The target is a STAS domain-containing protein from Pseudomonadota.

Target sequence, whose residues are written without a prefix: MTQNEGNLRVIRQTNQNIVIMEGMLDHEFARSLVPLAEKLTPPIIFDASRVSLITAAGSRVLLAFYQHFGVKPVLLNASPNILDVLKLTGTINYITLANDQPSLLGSTAK

Starting antibody Fv, with heavy (H:) and light (L:) chains each numbered sequentially: VH: QVQLQQSGAEVMKPGASVKISCKGTGYGFINYPIEWVKQRPGHGLERIGEIDMLFDETNYNEKFRGKATFTADKSSKTAYMQLSSLTSEDSAVYYCARRSEDTKALGYWGQGTSVTVSS VL: DVLMTQTPLSLPVSLGDQASISCRSSQSLLTLFGKNNLEWYLQKPGQSPKLLIYKASNRASGVPDRFSGSGSGTDFTLKISRVEAEDLGVYYCFQSITLNQTFGGGTKLEIK

Predicted starting complex, target first:
Amino acid sequence: MTQNEGNLRVIRQTNQNIVIMEGMLDHEFARSLVPLAEKLTPPIIFDASRVSLITAAGSRVLLAFYQHFGVKPVLLNASPNILDVLKLTGTINYITLANDQPSLLGSTAK
Amino acid sequence: QVQLQQSGAEVMKPGASVKISCKGTGYGFINYPIEWVKQRPGHGLERIGEIDMLFDETNYNEKFRGKATFTADKSSKTAYMQLSSLTSEDSAVYYCARRSEDTKALGYWGQGTSVTVSS
Amino acid sequence: DVLMTQTPLSLPVSLGDQASISCRSSQSLLTLFGKNNLEWYLQKPGQSPKLLIYKASNRASGVPDRFSGSGSGTDFTLKISRVEAEDLGVYYCFQSITLNQTFGGGTKLEIK
């Protein structure tokens, strides 16, 4: 199921939820991610391939997804500048980094 | 009917290693980390760390780095914790646990495995 | 590491008494989603721990309404309005806001 909300799009798949993000993950964009914590379940994949910049507020919201679910969200295709912010804020320790779409699955039974 | 079934009690000599198991049934085993908790008599509960089978990632509380090693066998749906260089301070009951979907808290616990290190 | 300090360490009660257990954390447990990552567990003699309260104030399924959790930030309280024999055991608070998640030292609820 795909859901368009401003600079993001949510794709629900059998065994994962993919949040495709675009633009700057700033304070306002970070606010738009907050409702997803109530709508989605892990694993949650934040696709950053179209994200140009992340602020401290954006970094904190990714950390909050870990805190909410007790499971590290995946950040897919983050650029080096995004990784630098995540390192500086300490958020990098609370996320799983990936490039290319990770196979999700776990051996989820039908 | 999530169940976490642990291996039986172990009596070990100082300096040995022991490996205890936790089999998870009634759910998609790989989809939730298995967490490990230590309880010495009179010392309460201590979280050791976790293994995430989906991403093959382990996280250890600093106190247990070098003491505990987590592995898993995805095909048998079993997580393992190995304790190395055993001392009397490793004598404890060890629990495996898993978070529940609705609470996000440790809602499922194994029955515990007693490890006794006798000198 | 987040230090979790429980008081008292031992709480002798008579059946039917009110009981109150305090938990203090060295860091705020409040997330951006407005929830506190604080849990309460009861371990009855000879049993595995059982979840009582999650997100500081929500009762887990099957937990009687005589149990209530409250607090925010760094100060949290578990209350039992009328202690019953089945409530005896050791109570632990637990923070899950960091990777190095930690329990409090425990509070033993026992008969006077």

All structures and binding outcomes here are computational estimates, and none has been measured.

## Mutant 1: L:L32N

The L:L32N variant's predicted affinity sinks far below that of the starting design. In CDR-L1, L:L32 lies against R60, V61 and A64 on a target helix. With asparagine, no reliable bound structure emerges. A polar amide is probably a poor substitute for leucine on this largely nonpolar surface.

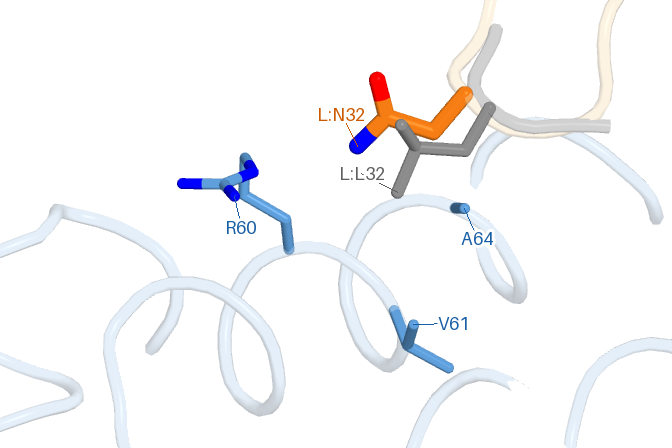
L:L32N beside R60, V61 and A64, with the old side chain gray, the new one orange and target residues blue. In every panel, a dashed line is a polar contact in that particular model; the text goes by what most predictions agree on, which may be fewer bonds.

## Mutant 2: L:L32K

Following L:L32K, predicted binding is greatly reduced, and again the complex cannot be modelled with confidence. Lysine has a long hydrocarbon stem, but it lacks leucine's branching and would bring a positive charge near R60. Both swaps suggest that this position needs a hydrophobic side chain.

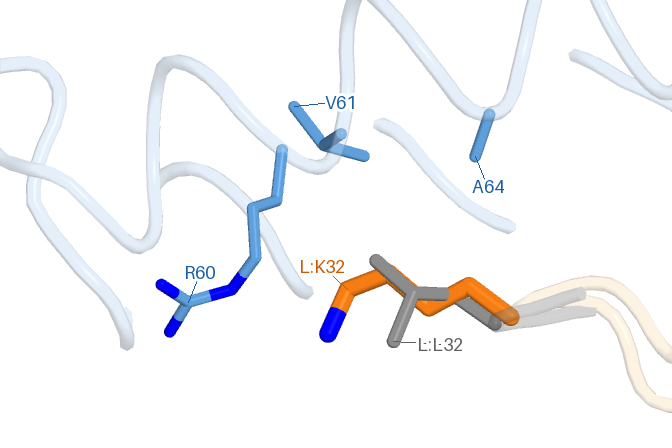
L:L32K beside R60, V61 and A64.

## Mutant 3: H:L54F and L:F33Y

With H:L54F and L:F33Y, the binder is expected to bind far less avidly. Originally, H:L54 in CDR-H2 rests on P43, while L:F33 nestles among the helical residues V34, A37, A64, F65 and H68. The mutant has no dependable binding geometry. Added bulk or a buried hydroxyl could be responsible, but this pair cannot separate them.

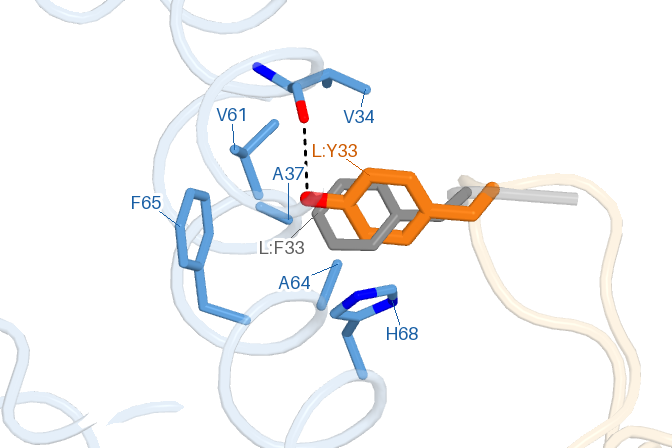
L:F33Y among V34, A37, V61, A64, F65 and H68.

## Mutant 4: H:F55Y

The H:F55Y variant's computed affinity rises above that of the starting design. Both rings lie against the strand residues V74 and T96, and H:N59 gains a hydrogen bond to K72. Tyrosine preserves the aromatic contact while adding polarity, though the hydroxyl has no evident partner to explain the gain. This becomes the best design so far.

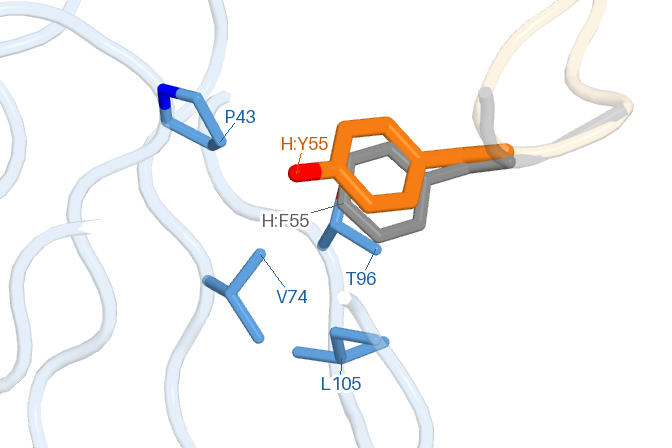
H:F55Y with P43, V74, T96 and L105.

## Mutant 5: L:I97Y and L:Q101K

Following L:I97Y and L:Q101K in CDR-L3, predicted binding is enhanced. L:Y97 retains isoleucine's contact and backbone hydrogen bond with Q67, and L:K101 hydrogen-bonds to Y66 as glutamine did. Elsewhere, L:F33 reaches V61 and L:N37 settles against Q67, while the H:N59 bond to K72 and the L:L32 contact with R60 disappear.

A broad ring may cover Q67 better, but neither swap can be credited alone. Both are carried forward.

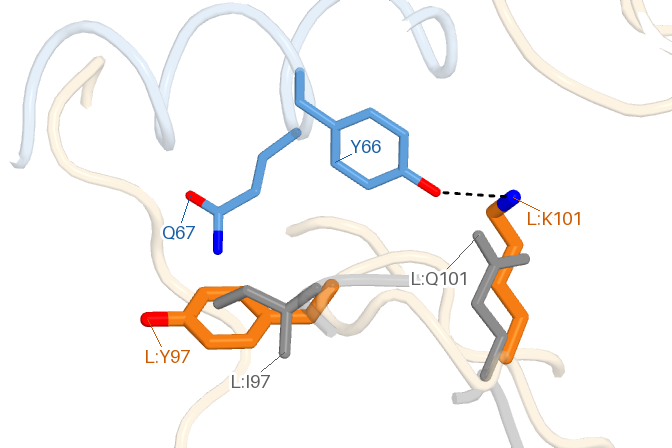
L:I97Y and L:Q101K with Y66 and Q67.

## Mutant 6: H:L54R

With H:L54R, the binder is predicted to bind more avidly than the best design so far. Arginine keeps leucine's contact with the loop residue P43, and L:L32 regains R60. The arginine stem can plausibly cover proline while its charged tip stays in water, although the contacts only partly explain the gain. The swap is kept.

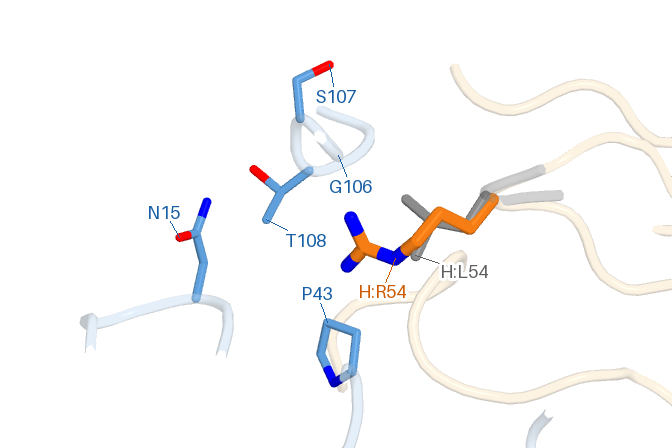
H:L54R with N15, P43, G106, S107 and T108.

## Mutant 7: H:Y32F

The H:Y32F variant's predicted affinity stays about level with the best design so far. H:Y32 in CDR-H1 touches V71, whereas phenylalanine makes no consistent contact. The salt bridge from L:K35 to E38 also disappears. Neither interaction seems to contribute much, and tyrosine stays.

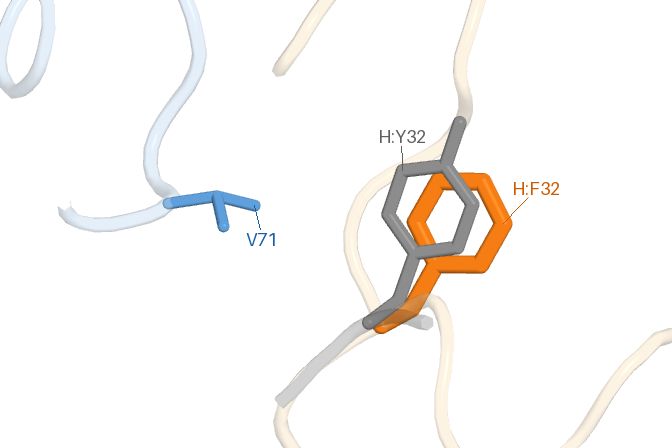
H:Y32F near V71.

## Mutant 8: L:K35S

Following L:K35S, computed binding is essentially unaltered. Short, neutral serine gives up the CDR-L1 lysine's salt bridge to E38 and finds no lasting partner. Exposed charge pairs often add little because water competes for both members, which may be the case here. The swap is not adopted.

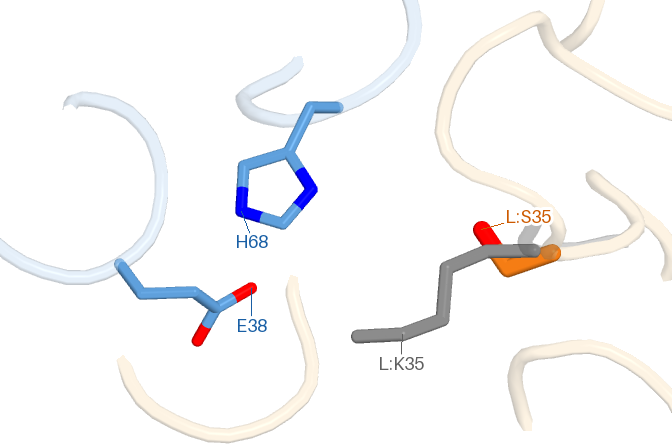
L:K35S near E38 and H68.

## Mutant 9: H:E50I and H:E57L

With H:E50I and H:E57L in CDR-H2, the binder is expected to bind much less avidly. H:E50 only grazes Y66, but H:E57 forms a salt bridge with K72 and both touches and hydrogen-bonds to T96. The mutant yields no trustworthy complex.

Leucine cannot make those polar bonds, so H:E57L is a natural suspect. However, H:E50I also removes a charge and might disturb the antibody itself.

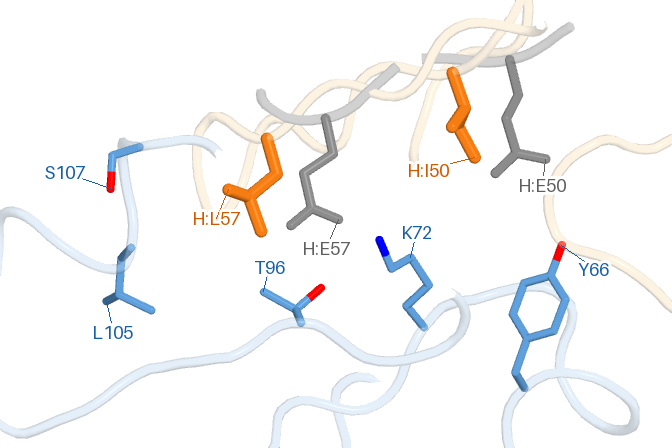
H:E57L and H:E50I with Y66, K72, T96, L105 and S107.

## Mutant 10: H:P33K and L:F33L

This variant's modelled affinity, with H:P33K and L:F33L together, falls below the best design so far. In CDR-H1, lysine brushes V71 and K72, where proline brushed G70 and V71. L:L33 keeps V34, A37 and H68 but loses V61, A64 and F65.

The binder shifts, gaining an H:R54 hydrogen bond to Q16 while losing contacts such as L:L32 with R60. Leucine may underfill its site, and lysine may be unwelcome near K72; their effects are not separated here.

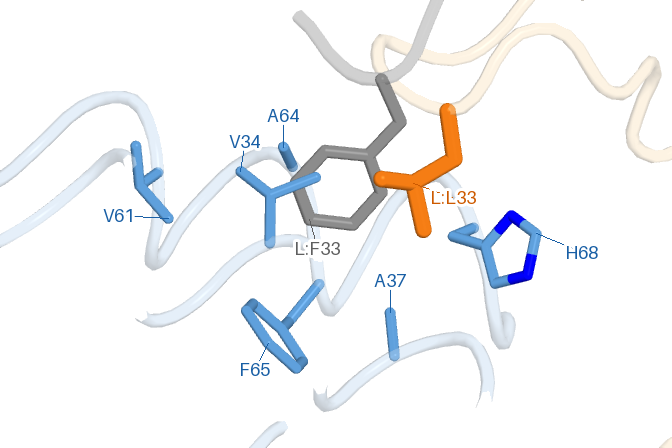
L:F33L among V34, A37, V61, A64, F65 and H68.

## Mutant 11: L:F33Y

Following L:F33Y alone, predicted binding is sharply reduced. Tyrosine still meets V34, A37, A64 and H68, but loses V61 and F65. L:K35, L:N37 and H:K104 also lose contacts.

The hydroxyl probably keeps the ring from seating in this hydrophobic pocket, which could be enough to explain mutant 3. Compare H:F55Y: the same chemical change has opposite predicted effects in different surroundings.

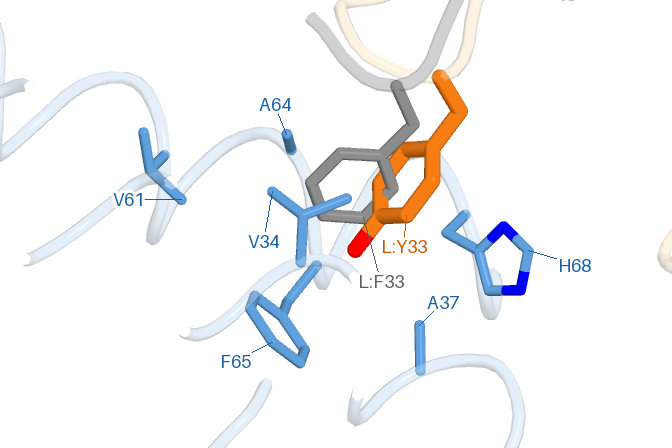
L:F33Y among V34, A37, V61, A64, F65 and H68.

## Mutant 12: L:T98N

With L:T98N, the binder is expected to bind about as before. Asparagine makes fuller contact with Y94 than this CDR-L3 threonine does, but neighbouring L:L99 loses a backbone hydrogen bond to Y94. The two changes may cancel, and threonine is retained.

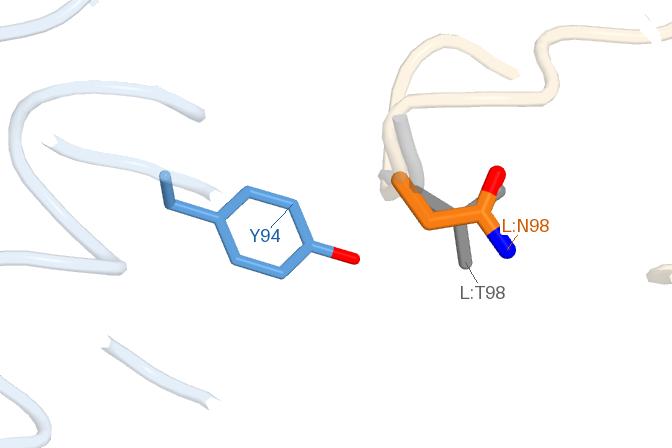
L:T98N beside Y94.

## Mutant 13: H:Y55P

The H:Y55P variant's predicted affinity drops below the best design so far. Tyrosine spans V74 and T96, while proline reaches only T96. Covering both strand residues probably takes a large side chain, and proline may also constrain CDR-H2 unfavourably.

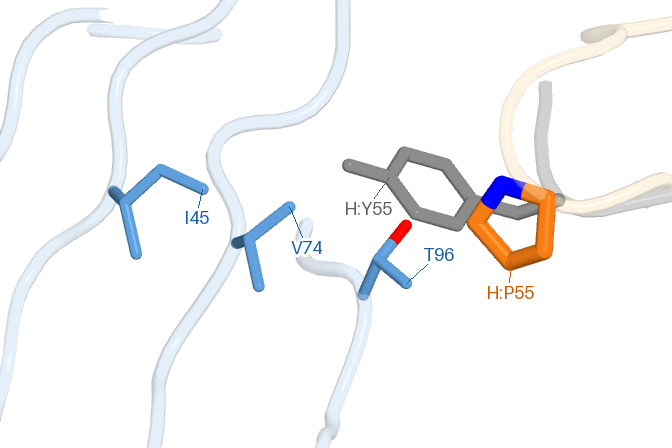
H:Y55P with I45, V74 and T96.

## Mutant 14: L:Y97F

Following L:Y97F, computed binding is enhanced. The ring stays against Q67, but the binder shifts and this position's backbone hydrogen bond is lost. H:R54 now hydrogen-bonds to Q16 and the N15 backbone, and H:K104 reaches T41 while leaving H68. The L:F33 contact with V61 and the L:K35 salt bridge also go.

Removing the hydroxyl may allow a better overall fit, with effects far from the swap. This is now the best design so far.

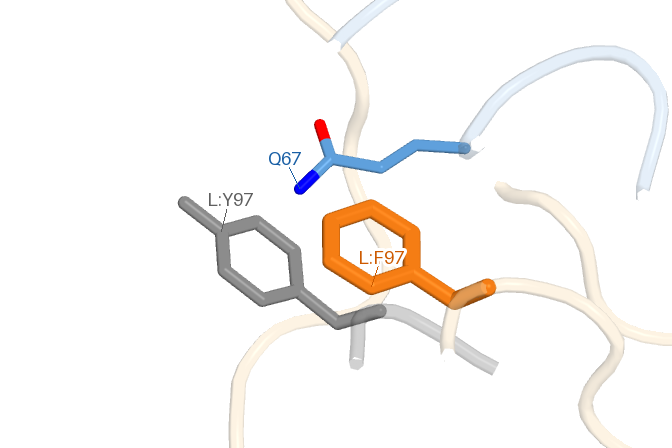
L:Y97F beside Q67.

## Mutant 15: L:F33L

With L:F33L alone, the binder is predicted to bind less avidly. Leucine keeps V34, A64 and H68 but loses A37 and F65. The binder moves, recovering the L:K35 salt bridge but giving up the H:R54 hydrogen bonds.

Both leucine and tyrosine lose F65, suggesting that the pocket needs phenylalanine's shape as well as its nonpolar character.

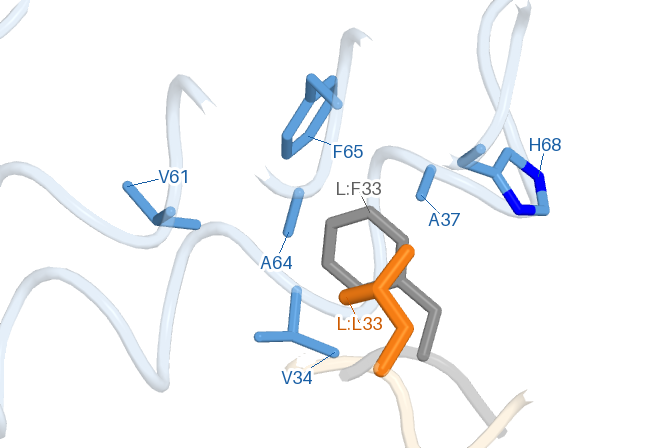
L:F33L among V34, A37, V61, A64, F65 and H68.

## Mutant 16: H:F29S

The H:F29S variant's modelled affinity stays roughly level with the best design so far. Neither residue holds a steady target contact, yet CDR-H1 neighbours respond: H:Y27 hydrogen-bonds to N15, and H:Y32 to the P42 backbone. H:R54 loses its hydrogen bonds and L:L32 loses R60. These exchanges appear to balance, and the swap is left out.

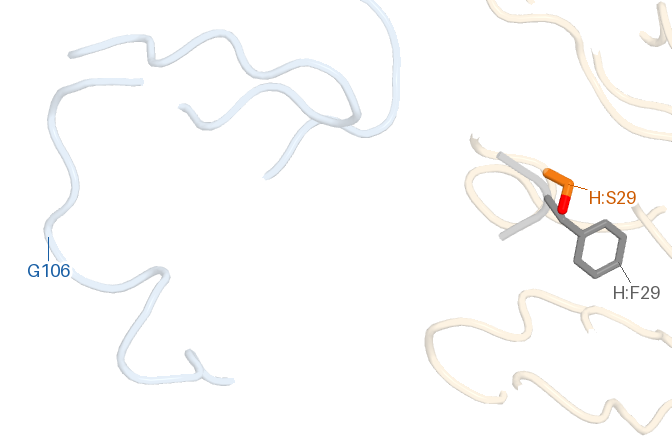
H:F29S with G106.

## Mutant 17: H:P33W and L:N37T

Following H:P33W and L:N37T, predicted binding is reduced. Tryptophan contacts V71 more fully than proline does. In CDR-L1, L:N37 hydrogen-bonds to the backbones of Q67 and H68, whereas threonine bonds only to Q67 and leans against H68. H:E57, H:K104 and L:T31 each lose a contact, although H:E57 gains one with K72.

The missing hydrogen bond or tryptophan's bulk could explain the decline. Neither swap is kept.

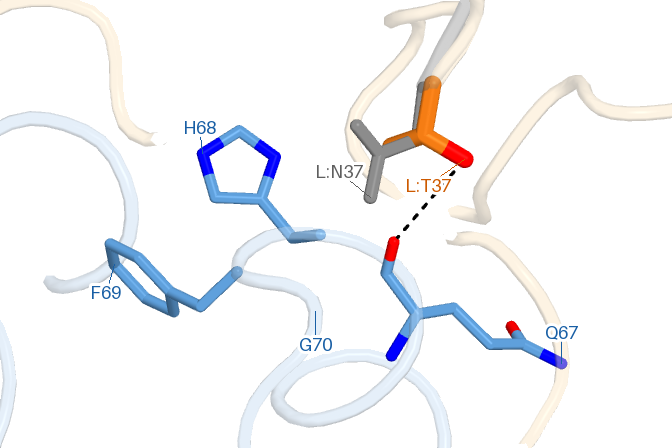
L:N37T with Q67, H68, F69 and G70.

## What this target wants from a binder

The best design overall is mutant 14, which differs from the start by H:L54R, H:F55Y, L:I97F and L:Q101K. Its interface is modelled confidently, and it is predicted to bind far better than the starting design.

Final sequences: VH: QVQLQQSGAEVMKPGASVKISCKGTGYGFINYPIEWVKQRPGHGLERIGEIDMRYDETNYNEKFRGKATFTADKSSKTAYMQLSSLTSEDSAVYYCARRSEDTKALGYWGQGTSVTVSS VL: DVLMTQTPLSLPVSLGDQASISCRSSQSLLTLFGKNNLEWYLQKPGQSPKLLIYKASNRASGVPDRFSGSGSGTDFTLKISRVEAEDLGVYYCFQSFTLNKTFGGGTKLEIK

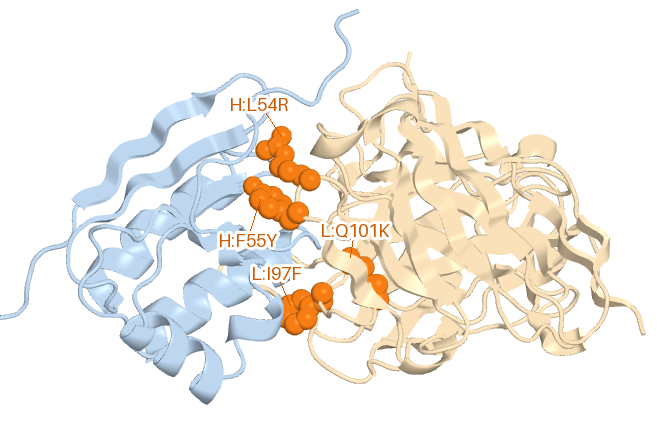
The final complex, with the target pale blue, the binder pale orange and side chains that differ from the start as orange spheres.

On the target's helices, the predictions favour hydrophobic CDR-L1 anchors: leucine at L:32 against R60 and A64, and phenylalanine at L:33 among V34, A37, A64, F65 and H68. Nearby, they favour phenylalanine at L:97 over Q67. L:N37 and L:K55 supply hydrogen bonds to the backbone at the helix end, and L:K101, tested only in a pair, bonds to the G70 backbone.

In CDR-H2, they favour tyrosine at H:55 across V74 and T96, and a long, polar arginine at H:54 near N15 and Q16. They also support keeping the glutamates at H:50 and H:57, although these were only changed together.

The swaps at H:29, H:32, L:35 and L:98 make little predicted difference. The predictions argue against polar or charged residues at L:32, a hydroxyl or a smaller side chain at L:33, proline at H:55, and making both CDR-H2 glutamates hydrophobic.